Mutating a nanobody against a putative zinc ribbon protein

The target is a putative zinc ribbon domain-containing protein from Eubacteriales, with this sequence: MDMMEMKDMKICQSCGMPMKEDQFGTNADGSKNDTYCCYCYKDGEFAQNCTMEEMADFCAPFEVEGGRSKTVEEAKEGLMTYFSTLLRWKEK

Its binding site combines a helical surface, bearing both hydrophobic and acidic side chains, with neighbouring loops. The binder is a nanobody (VHH), numbered sequentially rather than by an antibody scheme, which starts as: QVQLQESGGGLVQAGGSLRLSCAASGNISSINNNGWYRQAPGKEREFVAAIYNEVNTAYADSVKGRFTISRDNAKNTVYLQMNSLKPEDTAVYYCASGFGSYWGQGTQVTVSS

All structures and outcomes here are computed predictions, not measurements, and real binding may differ.

In the starting model, the target's helical Phe58, Pro61 and Phe62 meet a binder surface that includes Asn33, Phe47, Ala50, Tyr52 and Ala58. Binder Phe99 lies between the target's helical surface and loops, while framework Lys64 forms a salt bridge with target Glu65. This design is the first baseline. Each mutant is made from the current baseline and replaces it only if predicted to bind better.

Asn53Phe, in the binder's CDR2 loop, is predicted to diminish binding. The asparagine lies against target Tyr39 and hydrogen-bonds to it, whereas the mutant cannot be placed reliably on the target. Phenylalanine is bulkier and lacks the polar amide, and either difference could be responsible.

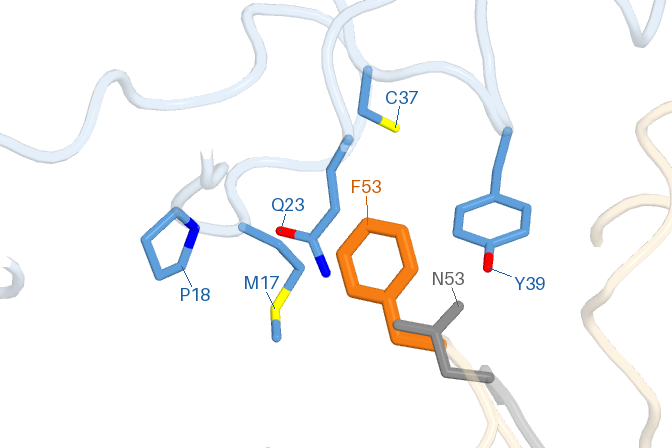
Asn53Phe, with the old side chain in gray, the new one in orange, and target Met17, Pro18, Gln23, Cys37 and Tyr39 in blue. In every panel, a dashed line is a polar contact in that particular model; only those that persist from model to model count as bonds in the text.

With Ser101Asp, in CDR3, the modelled interaction gets weaker. The serine only grazes target Gln48, Asn49 and Cys50, and the mutant's binding geometry is uncertain. A negative charge may be unwelcome near target Glu54, although that is an inference.

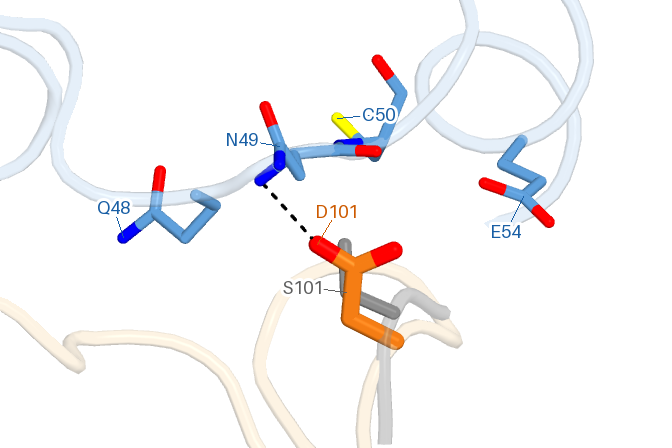
Ser101Asp beside target Gln48, Asn49, Cys50 and Glu54.

Asn56Glu, in CDR2, is predicted to be harmless but brings no advantage, so it is not kept. Both side chains rest against target Phe62, suggesting that this contact tolerates a somewhat longer, charged residue.

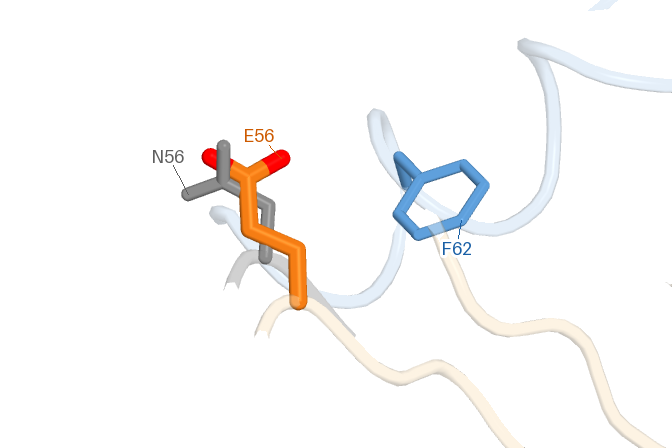
Asn56Glu next to target Phe62.

The predicted effect of Glu54Gly, also in the binder's CDR2, is negative. The glutamate has no consistent contact with the target, and the mutant yields no trustworthy complex, so contacts do not explain the result. Glycine may make the loop too flexible.

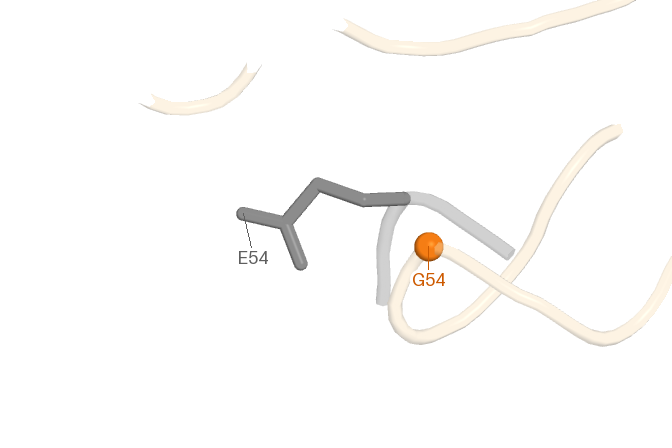
The binder's Glu54Gly mutation, with no target residue near enough to be drawn.

Ser30Asn, in CDR1, leaves predicted binding essentially unchanged, and serine stays. It brushes target Tyr39, Lys42, Ala47 and Gln48, while asparagine brushes only Tyr39 and Lys42. Such marginal contacts apparently contribute little in this baseline.

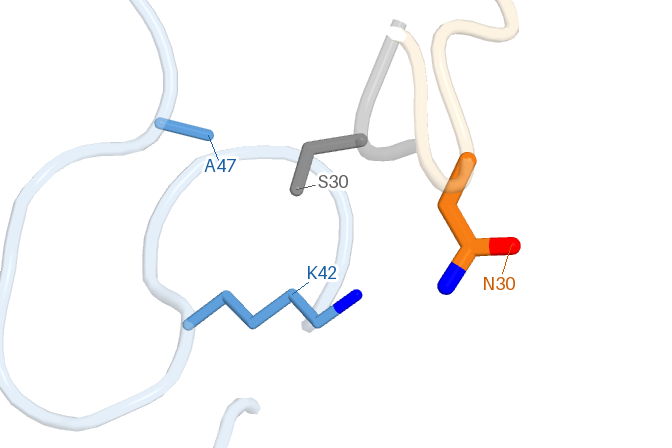
Ser30Asn with target Lys42 and Ala47.

Tyr102Leu, at the end of CDR3, is neutral in the prediction and is not carried forward. Tyrosine skims target Ala47 and Gln48, and leucine only the latter. Binder Ser101 settles against target Cys50, while binder Phe99 loses contact with target Gln48. The tyrosine ring seems dispensable here.

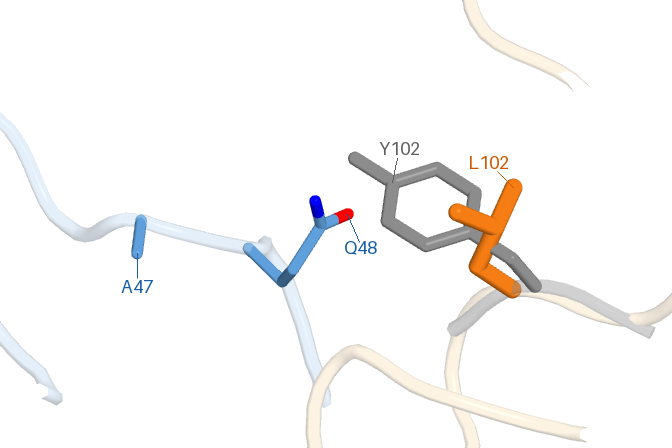
Tyr102Leu near target Ala47 and Gln48.

Gly100Leu, in CDR3, is predicted to boost binding greatly and becomes the baseline. Glycine scarcely reaches target Glu54, but leucine packs against the helical Asp57 and Phe58, and binder Ser101 gains contact with target Cys50. The new side chain probably fills an empty space, shielding more of the Phe58 ring from water.

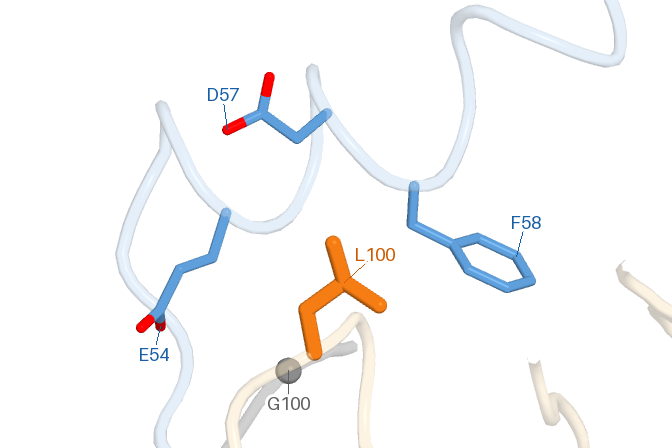
Gly100Leu with target Glu54, Asp57 and Phe58.

Leu100Ile, at the same position, gives a large predicted loss. Isoleucine lies against target Glu54 instead of Asp57 and Phe58, and binder Ala58 loses its contact with target Glu65. The two isomers are similarly hydrophobic, so shape is the likely cause: isoleucine branches closer to the backbone and may be unable to reach the surface that leucine covers.

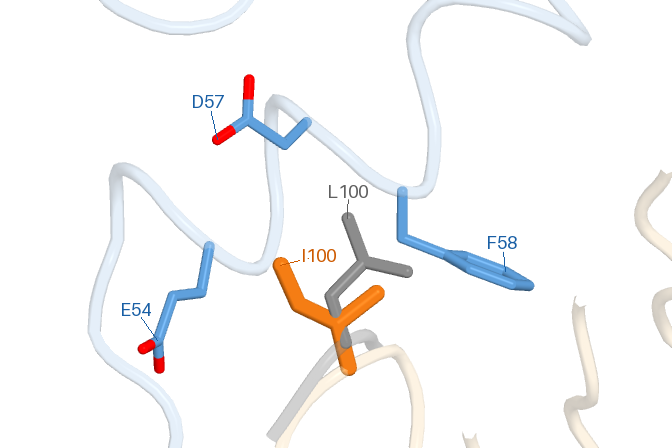
Leu100Ile with target Glu54, Asp57 and Phe58.

With Asn34Asp, in CDR1, the modelled interaction gets stronger, and the mutation joins Leu100 in the baseline. Either residue makes only glancing contact with target Phe58. Elsewhere in the loop, hydrogen bonds appear from the Ser29 backbone to target Lys42, from Ser30 to the backbone of target Ala47, and from the Ser30 backbone to target Gln48. Binder Ser101 no longer packs against target Cys50. Aspartate may act indirectly, favouring a CDR1 conformation that fits the target's loops.

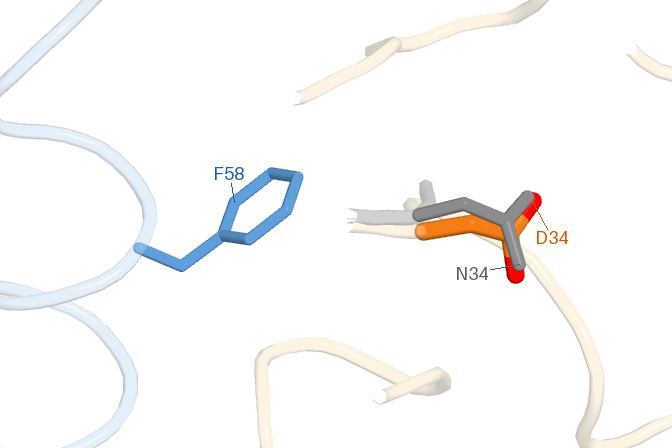
Asn34Asp near target Phe58.

Ser101Ala, in CDR3, is predicted to be harmful. Serine lightly touches target Gln48, Asn49 and Cys50, and alanine sits more firmly against Cys50, but the hydrogen bonds from binder Ser29 and Ser30 disappear. Since aspartate also fares poorly, this position may prefer a small, uncharged hydroxyl side chain.

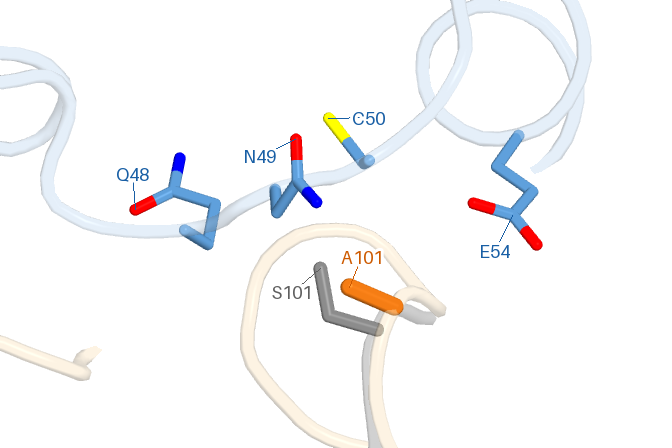
Ser101Ala beside target Gln48, Asn49, Cys50 and Glu54.

Ser29Arg, in CDR1, brings a predicted loss. Arginine forms a salt bridge with target Glu45 in place of the backbone hydrogen bond to target Lys42. Binder Ser30 also loses its bond to target Ala47, and binder Asn32 its bonds to target Gln48 and the Tyr39 backbone. The charge pair apparently cannot compensate for the disturbed network.

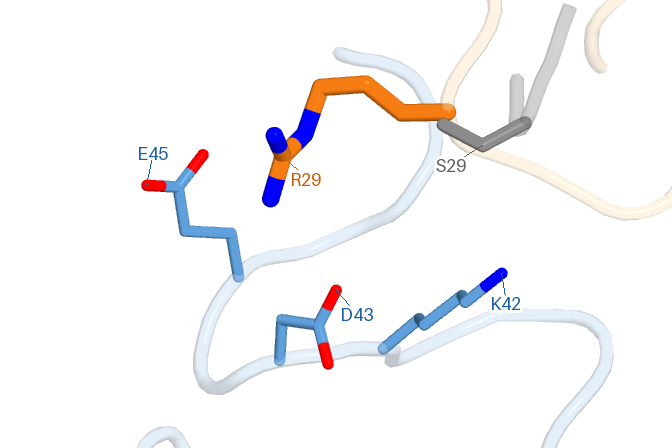
Ser29Arg with target Lys42, Asp43 and Glu45.

For Tyr102Arg, in CDR3, the predicted effect is negative. Tyrosine's faint contacts with target Ala47 and Gln48 give way to no stable contact at all. Binder Ser101 gains packing against target Cys50, but binder Ser29 loses its bond to target Lys42, and binder Phe99 its contact with target Cys15. Leucine is tolerated in the starting design, so arginine's charge or length is a likelier cause than the missing ring.

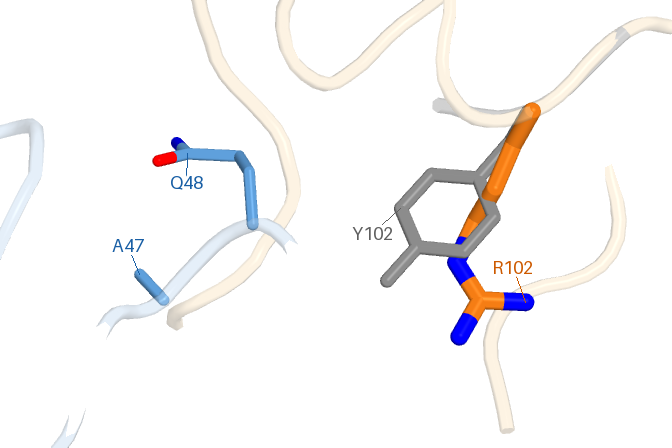
Tyr102Arg near target Ala47 and Gln48.

Asp34Leu, in CDR1, is predicted to diminish binding. Like aspartate, leucine hardly touches target Phe58. Binder Tyr52 and Ser101 gain packing against target Cys59 and Cys50, respectively, and binder Glu54 hydrogen-bonds to target Tyr39. However, the Ser29 and Ser30 bonds that arrive with aspartate are lost, supporting the idea that Asp34 organises CDR1.

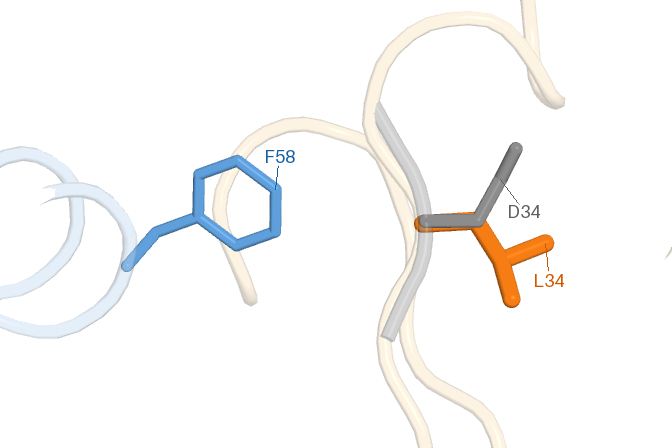
Asp34Leu near target Phe58.

Phe99Ala, in CDR3, makes the modelled interaction weaker. The ring nestles among target Cys15, Cys40, Gln48, Cys50, Met55 and Phe58, whereas alanine no longer reaches the cysteines. Binder Ser101 gains a hydrogen bond to the backbone of target Asn49, but those from binder Ser29 and Ser30 vanish. A methyl group probably leaves this sulfur-rich, largely hydrophobic pocket underfilled.

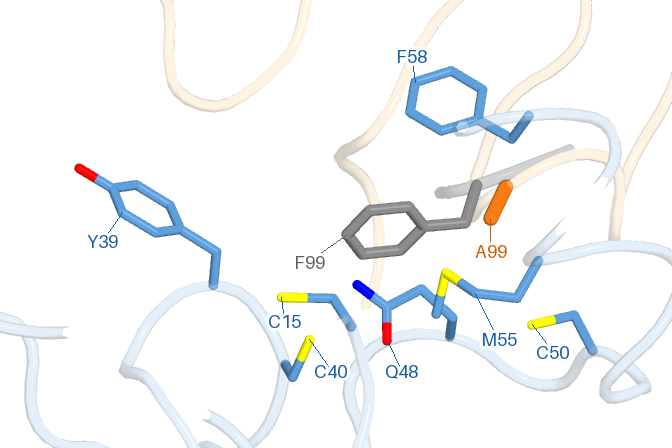
Phe99Ala among target Cys15, Tyr39, Cys40, Gln48, Cys50, Met55 and Phe58.

Ser30Arg, in CDR1, is predicted to be harmful. Serine's hydrogen bonds with target Ala47 and Gln48 are exchanged for a salt bridge with Glu45 and packing against Ala47. Asparagine is tolerated before those bonds form, so a compact polar residue seems to suit this position better than a long, charged one.

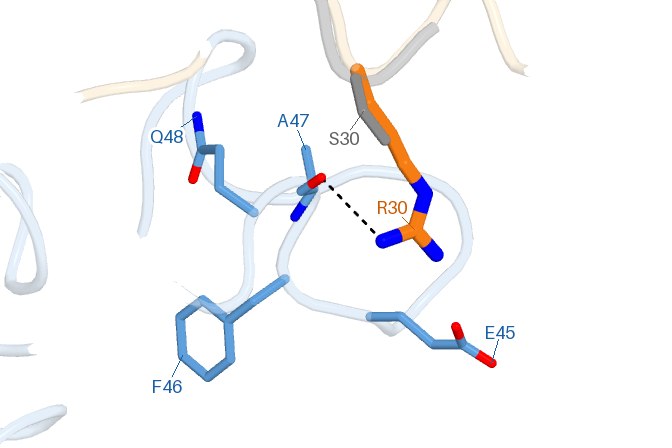
Ser30Arg with target Glu45, Phe46, Ala47 and Gln48.

Asn56Phe, in CDR2, results in a predicted loss. Both residues lie against target Phe62, but binder Ser29, Ser30 and Asn32 lose hydrogen bonds to target Lys42, Ala47 and Tyr39, respectively. Unlike the flexible glutamate tried earlier, a rigid ring may shift the binder enough to disturb CDR1.

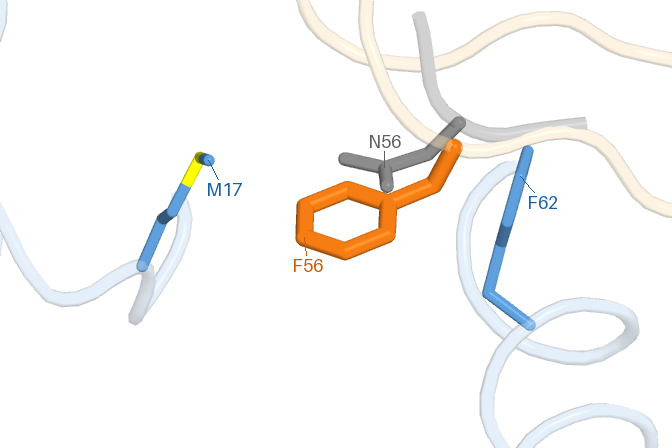
Asn56Phe beside target Met17 and Phe62.

With Phe99Lys, in CDR3, the modelled interaction gets much weaker. Phenylalanine occupies the pocket formed by the target's cysteines, Gln48, Met55 and Phe58, while the mutant has no dependable docked position. Burying a charge there would probably be costly, which agrees with the alanine result in pointing to a need for hydrophobic bulk.

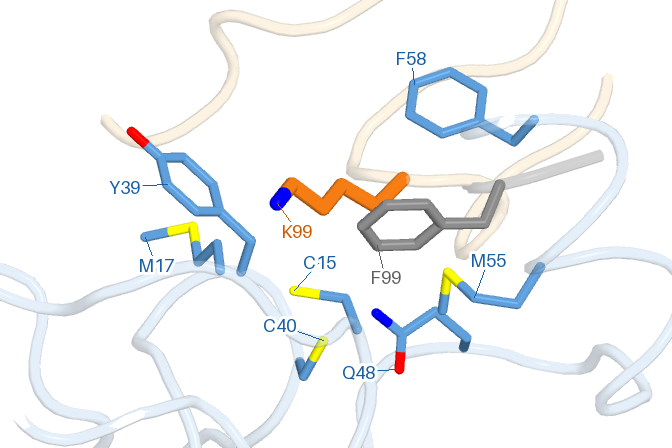
Phe99Lys among target Cys15, Met17, Tyr39, Cys40, Gln48, Met55 and Phe58.

Tyr52Arg, in CDR2, gives a predicted gain and enters the baseline. Arginine keeps tyrosine's packing against target Met17, Phe58 and Phe62, although it brings a positive charge close to target Arg68. New hydrogen bonds reach target Tyr39 from binder Glu54 and the backbone of binder Asn53. The more flexible side chain may preserve the packing while letting CDR2 settle against Tyr39, outweighing any repulsion.

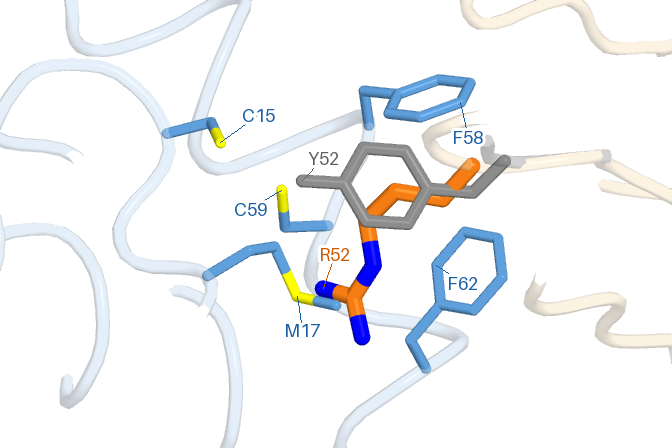
Tyr52Arg with target Cys15, Met17, Phe58, Cys59 and Phe62.

The best design overall is Asn34Asp+Tyr52Arg+Gly100Leu, which has a confidently modelled interface and a large predicted gain over the start. Its sequence is: QVQLQESGGGLVQAGGSLRLSCAASGNISSINNDGWYRQAPGKEREFVAAIRNEVNTAYADSVKGRFTISRDNAKNTVYLQMNSLKPEDTAVYYCASGFLSYWGQGTQVTVSS

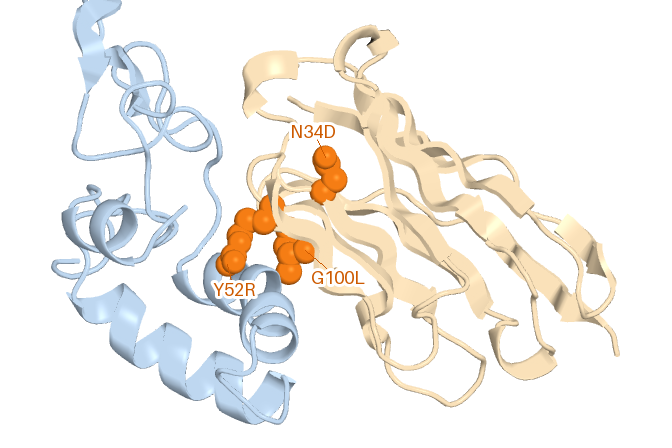
The whole final complex, with the target in pale blue, the binder in pale orange, and binder Asp34, Arg52 and Leu100 as orange spheres.

Against this target, the predictions favour a well-fitted hydrophobic centre in CDR3. Binder position 99 does best with phenylalanine, filling the pocket beside target Met55 and Phe58, and position 100 with leucine, covering target Glu54, Asp57 and Phe58. Serine is preferred at 101, where it hydrogen-bonds to the backbone of target Cys50 in the final model. In CDR2, the favoured arrangement has Arg52 lying across target Met17, Phe58 and Phe62, the polar Asn53 and Glu54 engaging target Tyr39, and a polar residue at 56. In CDR1, it has small serines at 29 and 30 that join Asn32 in hydrogen-bonding to the target's loops, apparently supported by Asp34. Binder Asn33, Phe47, Ala50, Ala58 and Lys64 also contact the helical surface, but their preferences are untested.

The predictions disfavour a small or positively charged residue at binder position 99, isoleucine or glycine at 100, phenylalanine at 53 or 56, glycine at 54, and arginine at 29, 30 or 102. They also weigh against adding a salt bridge or extra packing when it comes at the expense of the CDR1 hydrogen bonds.